# Nanobody design review: an ABM domain-containing protein

The target was an ABM domain-containing protein from the Terrabacteria group, and the sequence used may be a single domain of a larger protein. The site was mostly helical, formed by two stretches that lie far apart in sequence, with a loop alongside. It mixed charged and polar side chains with nonpolar ones.

Target sequence: MITVVETWFLKAGLETQALKIMQEMDEIVGPGGHSDPGWIAHGRFLQSEEDPARVVMMYPWESRESHERITEAEEPLLRQFCVDYCAQPRVIEYFTELPVEVEHDH

The binder was a 124-residue nanobody (VHH).

Starting sequence: EVQLVESGGGLVQPGGSLRLSCAASGFTFKSYHMSWVRQAPGKGLEWIGRIGKVDVTLYNPSLESLVTISRDNSKNTLYLQMNSLRAEDTATYYCARNLPYYYGDDYLLGLDVWGQGTTVTVSS

Backbone model:
């Protein structure tokens, strides 16, 4: 299991519509992703307060290889979405979770 | 039969406001992106903007400060709100349906069904 972090870069002027834009993206690729054998759980969508044009998705996936395969399959489906809404191509990064033991409240 | 019918055009003074409506029938309105386009006398078509199925709006940058596009899916109706109108905004205004599978950045090429238009004249 790995954690996938995607950074999306919205065109200037679209920042206040980020939620609706990412909802449109989910309608395009969400069903295919959810039914893929590599899918583990729904992720989080986060908008940067420092740069609201930057939206981050964070979610677990079975493996980097399985994620790379579905990403390649999704690219044709997202072509118009990227033309319409994105200032530049997304960045995909893969992380191994560090199981840090954290102090619990009393 | 797929139909789009615009209304609300007319004569308006400079600085005024106007809201245009587009009544849609013969298709599942909520499932389509919808656009507004205008044509000033003796000029070419100018794409105004688009509203998506989940209400994401895109505007022609030169018109963004003048217009607001909205939709009411319960009434199958598309709206164009125009403010601070100028003489150069005199045109025939069309609503149009976006093709579901158009890939490109020339949004005029991605329109498959057009209304007959409604004329807006901005004059003192």
């Amino acid at each position: 299991m790995i954690t996938v972090v995607e950074t999306w870069f919205l065109k200037a002027g679209l920042e206040t519509q980020a939620l609706k834009i990412m909802q449109e993206m989910d309608e395009i690729v969400g069903p295919g992703g959810h039914s893929d054998p590599g899918w583990i759980a729904h992720g989080r969508f986060l908008q940067s307060e420092e740069d609201p044009a930057r939206v981050v998705m964070m979610y677990p996936w079975e493996s980097r290889e399985s994620h790379e395969r579905i990403t390649e399959a999704e690219e044709p489906l997202l072509r118009q979405f990227c033309v319409d809404y994105c200032a530049q191509p997304r960045v995909i990064e893969y992380f191994t979770e560090l199981p840090v033991e954290v102090e619990h409240d009393h | 039969e797929v139909q789009l019918v615009e209304s609300g055009g007319g004569l308006v003074q400079p600085g005024g406001s106007l809201r245009l409506s587009c009544a849609a029938s013969g298709f599942t309105f909520k499932s389509y992106h919808m656009s507004w386009v205008r044509q000033a006398p003796g000029k070419g078509l100018e794409w105004i903007g688009r509203i998506g199925k989940v209400d994401v709006t895109l505007y022609n940058p030169s018109l963004e400060s003048l217009v607001t596009i909205s939709r009411d899916n319960s009434k199958n109706t598309l709206y164009l709100q125009m403010n601070s109108l100028r003489a150069e905004d005199t045109a025939t205004y069309y609503c149009a349906r976006n093709l579901p599978y158009y890939y490109g950045d020339d949004y005029l090429l991605g329109l498959d069904v057009w209304g007959q238009g409604t004329t807006v004249t901005v004059s003192s």

Residues are numbered sequentially along each chain, not by an antibody scheme. All structures and binding effects here are model predictions, and experiments might show something different.

The starting design reached the site through two of its binding loops, CDR2 and CDR3. In CDR2, Arg50 formed a salt bridge with target Asp84 and a hydrogen bond to target Tyr85. Binder Val54, Asp55 and Val56 lay along the helix carrying target Lys20, Ile21 and Glu24, with Val56 also meeting Tyr85. Binder Thr57 hydrogen-bonded to target Gln17, and binder Leu58 rested against target Leu14, Asp84 and Tyr85. In CDR3, Tyr103 and the backbone of Gly104 met target Gln80, while Tyr107 hydrogen-bonded to target Asp84.

Each mutant was built on and compared with the current lead, meaning the best design up to that point.

## The CDR2 loop and the edge of CDR3

The first mutant changed aspartate 55 to tyrosine and valine 56 to isoleucine, and its predicted binding outlook was strongly negative. In the starting design, both positions lay against target Lys20, and Val56 also fitted against target Ile21 and Tyr85. The mutant could not be placed reliably on the target, so there were no new contacts to read. Both edits added bulk and may have crowded the helix, but their effects could not be separated. Neither was kept.

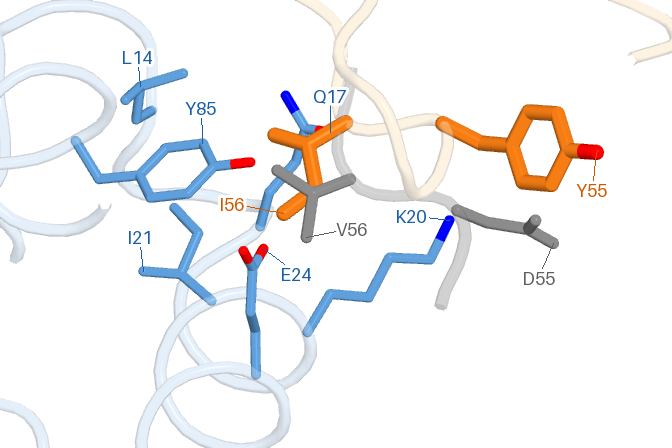
Aspartate 55 to tyrosine and valine 56 to isoleucine, with old side chains in gray, new ones in orange, and target residues including Lys20, Ile21 and Tyr85 in blue. These views use one predicted model apiece and draw its polar contacts as dashes; some don't hold up in repeat predictions, and the text doesn't count them.

Against the target, the mutant changing tyrosine 102 to phenylalanine and tyrosine 103 to glutamate was predicted to perform better than the current lead. Binder position 102 only grazed target Gln80, with or without its hydroxyl. At position 103, a ring resting on Gln80 gave way to a glutamate in light contact with target Arg79 and Gln80. A negative charge near that arginine plausibly helped, although neither edit was tested alone. Both were carried forward.

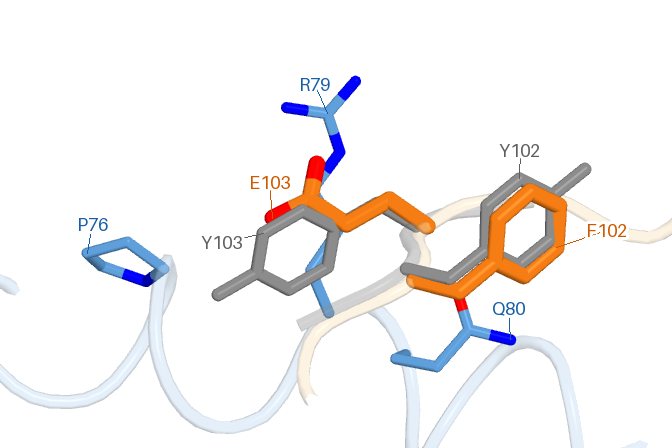
Tyrosine 102 to phenylalanine and tyrosine 103 to glutamate, beside target Pro76, Arg79 and Gln80.

Once the edits valine 54 to glutamate and aspartate 55 to glutamine were in the sequence, predicted affinity was far lower. In the current lead, binder Val54 lightly touched target Lys20, Glu24 and Glu27, while binder Asp55 brushed target Gln17 and Lys20. The mutant gave no dependable model of the complex. Repulsion between the new glutamate and the acidic face of the helix was a reasonable suspect, though the glutamine may have contributed. The pair was dropped.

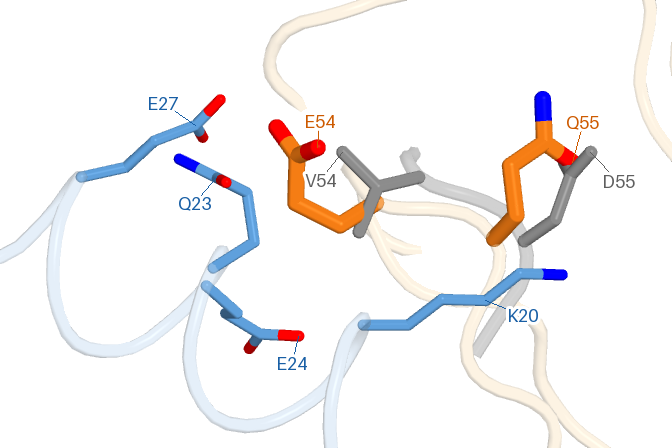
Valine 54 to glutamate and aspartate 55 to glutamine, beside target Lys20, Gln23, Glu24 and Glu27.

## The helix face around target Glu24

With glycine 52 to serine as its only edit, the next mutant seemed, by prediction, to bind more strongly than the current lead. The glycine, in CDR2, had made no lasting contact with the target, whereas the serine hydrogen-bonded to target Glu24. A small hydroxyl side chain is a good partner for a carboxylate, and this bond probably accounted for the gain. Ser52 was kept.

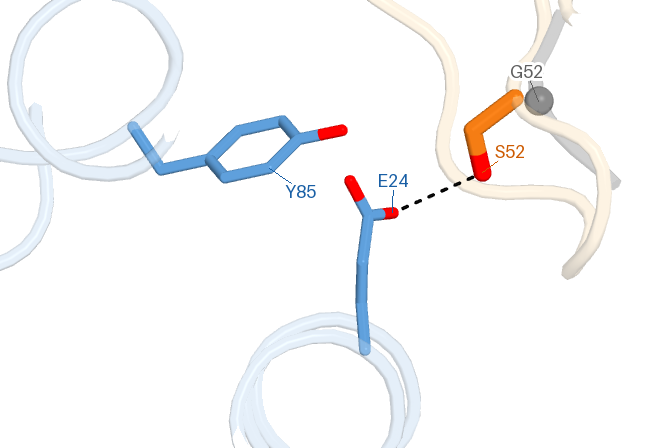
Glycine 52 to serine, with target Glu24 and Tyr85.

For valine 54 to leucine together with leucine 99 to threonine, the computed outlook was positive. Binder Val54 had rested on target Glu24, and the longer leucine spread across target Gln23, Glu24 and Glu27. Even polar side chains have carbon stems that a leucine can lie against. Position 99, in CDR3, had no stable target contact before or after. The wider packing was the likelier explanation, but an indirect effect of the threonine remained possible. Both edits joined the current lead.

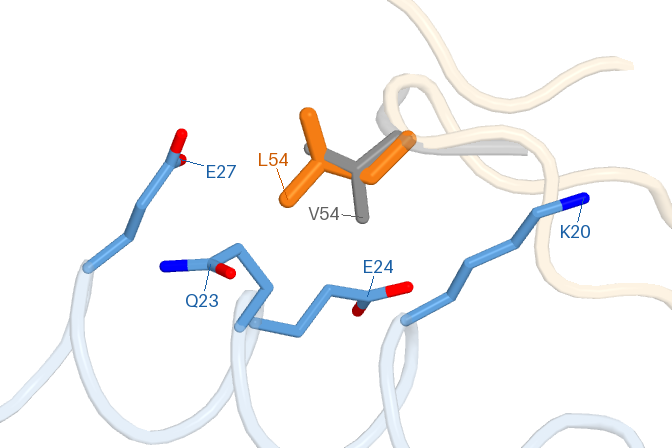
Valine 54 to leucine, with target Lys20, Gln23, Glu24 and Glu27.

## Target Asp84, Tyr85 and their surroundings

A mutant combining arginine 50 to isoleucine with leucine 54 to glutamine was modelled as performing far worse against the target than the current lead. Binder Arg50 had supplied the salt bridge to target Asp84 and the hydrogen bond to target Tyr85, neither of which an isoleucine side chain can make. Glutamine also put a polar group where Leu54 had covered the helix. No trustworthy bound arrangement emerged, so the loss of these interactions was an inferred cause. Neither edit was retained.

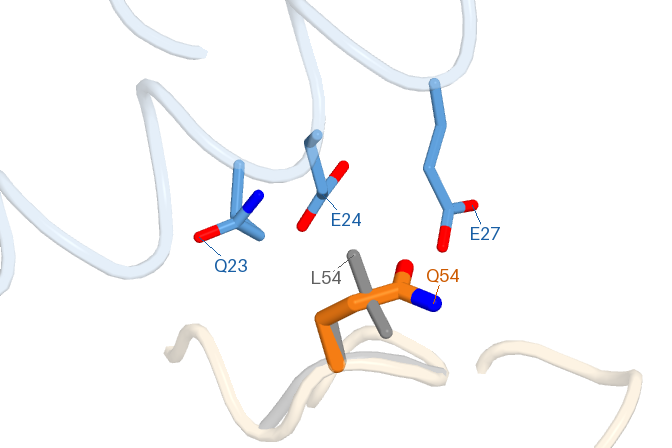
Leucine 54 to glutamine, with the mutant laid onto the earlier design's pose beside target Gln23, Glu24 and Glu27.

With valine 56 to isoleucine and tyrosine 107 to phenylalanine in place, affinity was expected to be much lower. Binder Ile56 kept the valine's contacts with target Lys20, Ile21 and Tyr85 and added Glu24, while binder Asp55 gained a backbone hydrogen bond to Lys20. Phe107, however, lost the tyrosine's hydrogen bond to target Asp84 and scarcely reached that residue. The missing hydroxyl was the most visible explanation, though the larger isoleucine might also have strained the fit despite its added contact. The current lead stood.

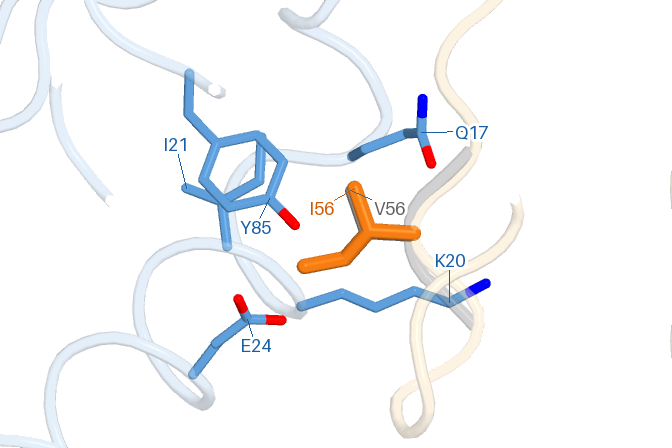
Valine 56 to isoleucine, among target Gln17, Lys20, Ile21, Glu24 and Tyr85.

The phenylalanine 102 to leucine mutant appeared in the model to bind about as strongly as the current lead. Both side chains only skimmed target Gln80, which suggested that the aromatic ring at this CDR3 position contributed little that a leucine could not. Phe102 stayed.

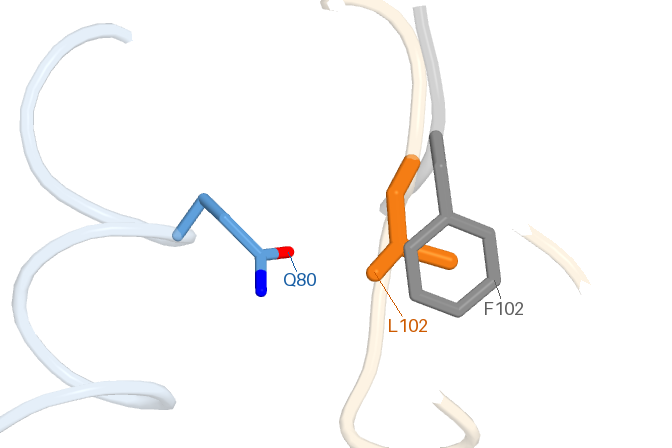
Phenylalanine 102 to leucine, next to target Gln80.

Changing arginine 50 to glutamate and glycine 104 to methionine gave a sharply negative predicted outlook. In the current lead, Arg50 bonded to target Asp84 and Tyr85, and Gly104 made a backbone hydrogen bond to target Gln80. The mutant's position on the target was too uncertain to interpret. Glutamate would set a negative charge opposite Asp84, and methionine would need room where the backbone came close to the target, so either could have been responsible. Both were discarded.

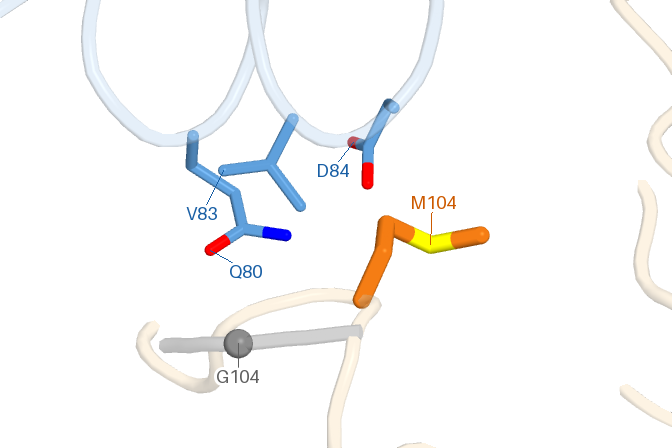
Glycine 104 to methionine, with the mutant superimposed on the earlier design's pose near target Gln80, Val83 and Asp84.

## The contacts with target Lys20 and Val83

Against the target, the aspartate 55 to glycine mutant was computed to perform on par with the current lead. Binder Asp55 had leaned on target Lys20, and glycine left only faint contact with target Gln17 and Lys20. Although an aspartate beside a lysine looks useful, this side chain apparently brought little net benefit. The edit was not adopted.

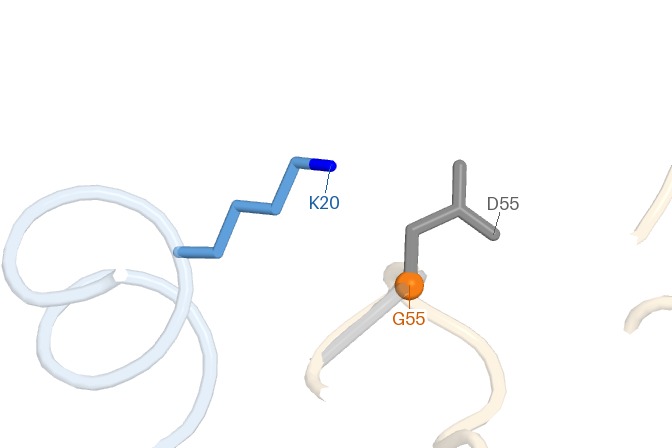
Aspartate 55 to glycine, next to target Lys20.

Once aspartate 105 was changed to phenylalanine, predicted affinity was essentially unchanged. This CDR3 position made only glancing contact with target Val83 in either form. A nonpolar ring might have suited the valine, but it formed no closer contact than the aspartate had. The current lead kept Asp105.

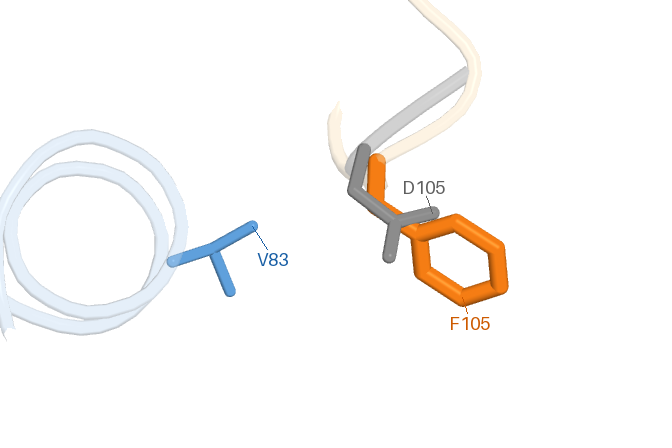
Aspartate 105 to phenylalanine, next to target Val83.

## CDR2 side chains and the CDR3 approach to target Gln80

The mutant carrying serine 52 to alanine and phenylalanine 102 to asparagine seemed, in the predictions, to bind less strongly than the current lead. Alanine lost the serine's hydrogen bond to target Glu24 and only brushed Glu24 and Tyr85. Binder position 102 remained in marginal contact with target Gln80. The lost bond was the more probable cause, in keeping with the earlier gain from serine alone, but the asparagine could not be cleared. Neither edit went forward.

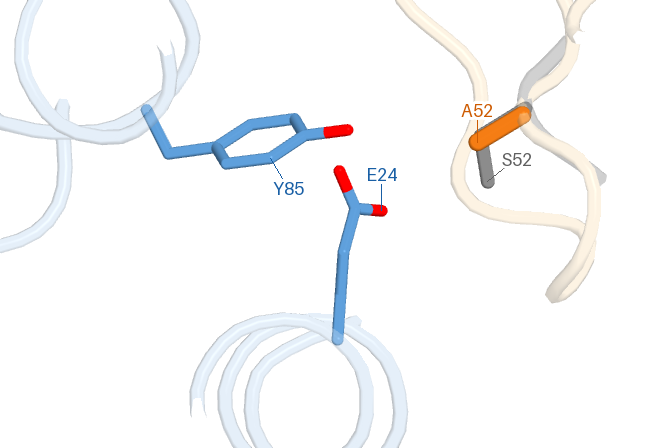
Serine 52 to alanine, with target Glu24 and Tyr85.

For valine 56 to phenylalanine paired with glycine 104 to serine, the modelled binding outlook was strongly negative. Binder Val56 had sat against target Lys20, Ile21 and Tyr85, and Gly104 had bonded through its backbone to target Gln80. No reliable complex was obtained for the mutant. Both edits enlarged a residue lying close to the target, so crowding at either place was plausible. The pair was set aside.

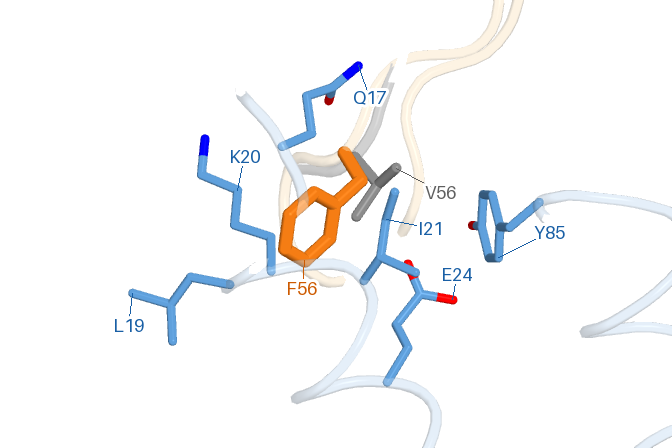
Valine 56 to phenylalanine, with the mutant laid onto the earlier design's pose among target residues including Lys20, Ile21, Glu24 and Tyr85.

The mutant with serine 52 to threonine and glycine 104 to serine was predicted to fare far worse against the target than the current lead. Binder Thr52 kept the hydrogen bond to target Glu24 and also pressed against that residue, while Ser104 kept the backbone bond to target Gln80. Elsewhere, binder Leu58 lost its contact with target Tyr85. These modest changes did not readily explain so large a drop, though extra bulk at either position may have shifted how the binder sat. The current lead was unchanged.

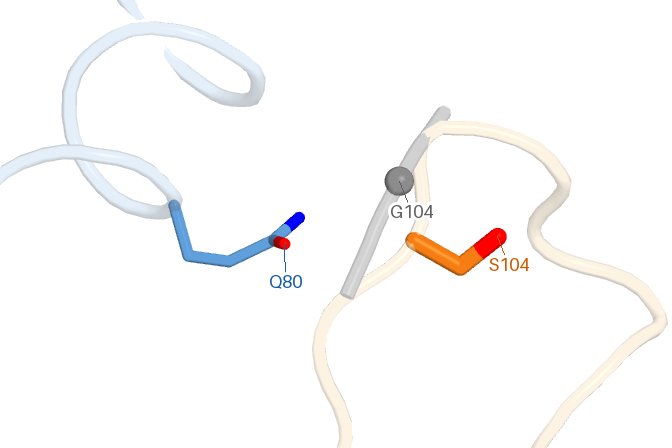
Glycine 104 to serine, next to target Gln80.

Once the edits arginine 50 to tyrosine and valine 56 to isoleucine were made, computed affinity was far lower. Arg50 had engaged target Asp84 and Tyr85, with Val56 against target Lys20, Ile21 and Tyr85, but the mutant had no well-defined placement. Tyrosine can donate a hydrogen bond, yet lacks the positive charge needed for a salt bridge. Isoleucine 56 had also appeared in two other poor mutants, so the loss could not be assigned to position 50 alone. Neither edit was kept.

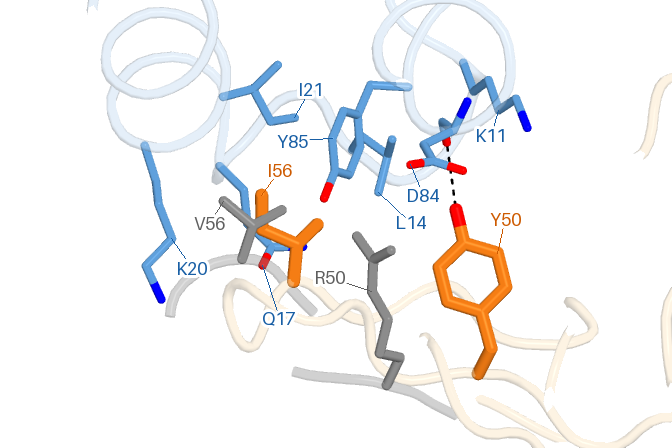
Arginine 50 to tyrosine and valine 56 to isoleucine, with target residues including Lys20, Ile21, Asp84 and Tyr85.

A mutant changing leucine 54 to histidine and leucine 58 to valine appeared, as modelled, to bind much less strongly than the current lead. Binder His54 stayed against target Glu24 and hydrogen-bonded to Glu27, but gave up the leucine's contact with Gln23. The shorter Val58 still met target Tyr85 but no longer reached Leu14 or Asp84, and binder Arg50 gained packing against Tyr85. The new contacts presumably did not make up for the surface the leucines had covered, although each edit's share was unknown. Both were left out.

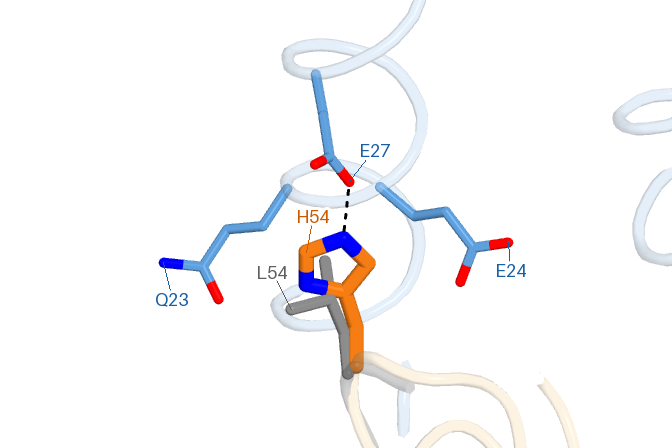
Leucine 54 to histidine, with target Gln23, Glu24 and Glu27.

## The whole interface

The best design of the series carried glycine 52 to serine, valine 54 to leucine, leucine 99 to threonine, tyrosine 102 to phenylalanine and tyrosine 103 to glutamate. It was predicted to bind far better than the starting design, and its interface was modelled with confidence. In that model, binder Glu103 formed a salt bridge with target Arg79.

Final sequence: EVQLVESGGGLVQPGGSLRLSCAASGFTFKSYHMSWVRQAPGKGLEWIGRISKLDVTLYNPSLESLVTISRDNSKNTLYLQMNSLRAEDTATYYCARNTPYFEGDDYLLGLDVWGQGTTVTVSS

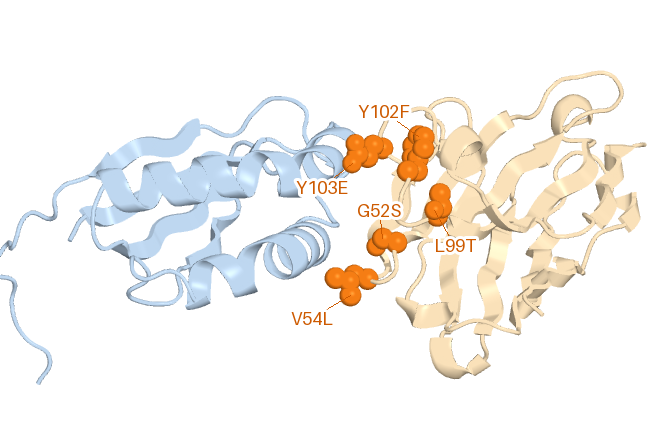
The whole final complex, with the target in pale blue, the binder in pale orange, and side chains that differ from the start as orange spheres.

The predictions favored a binder that met the target's charged residues with matching polar groups. On the binder, these were the positive Arg50 and the Tyr107 hydroxyl facing target Asp84, the small Ser52 hydroxyl facing target Glu24, and the acidic Glu103 facing target Arg79. Of these, only Ser52 was isolated by a single edit. Binder Thr57 also bonded to target Gln17, but was never varied.

For packing, the predictions favored aliphatic side chains of particular sizes in CDR2: leucine at 54 along target Gln23, Glu24 and Glu27, valine at 56 against target Lys20, Ile21 and Tyr85, and leucine at 58 spanning target Leu14, Asp84 and Tyr85. In CDR3, they favored glycine at 104 beside target Gln80. Binder positions 55, 102 and 105 each tolerated a substitution without a predicted gain.

The changes to avoid in the binder, on these predictions, were replacing Arg50, enlarging Val56 or Gly104, shortening Leu58, putting a polar or acidic residue at 54, exchanging Ser52 for alanine or threonine, and removing the Tyr107 hydroxyl. All of those cautions came from paired edits, so they are firmer for the combinations tested than for any one residue.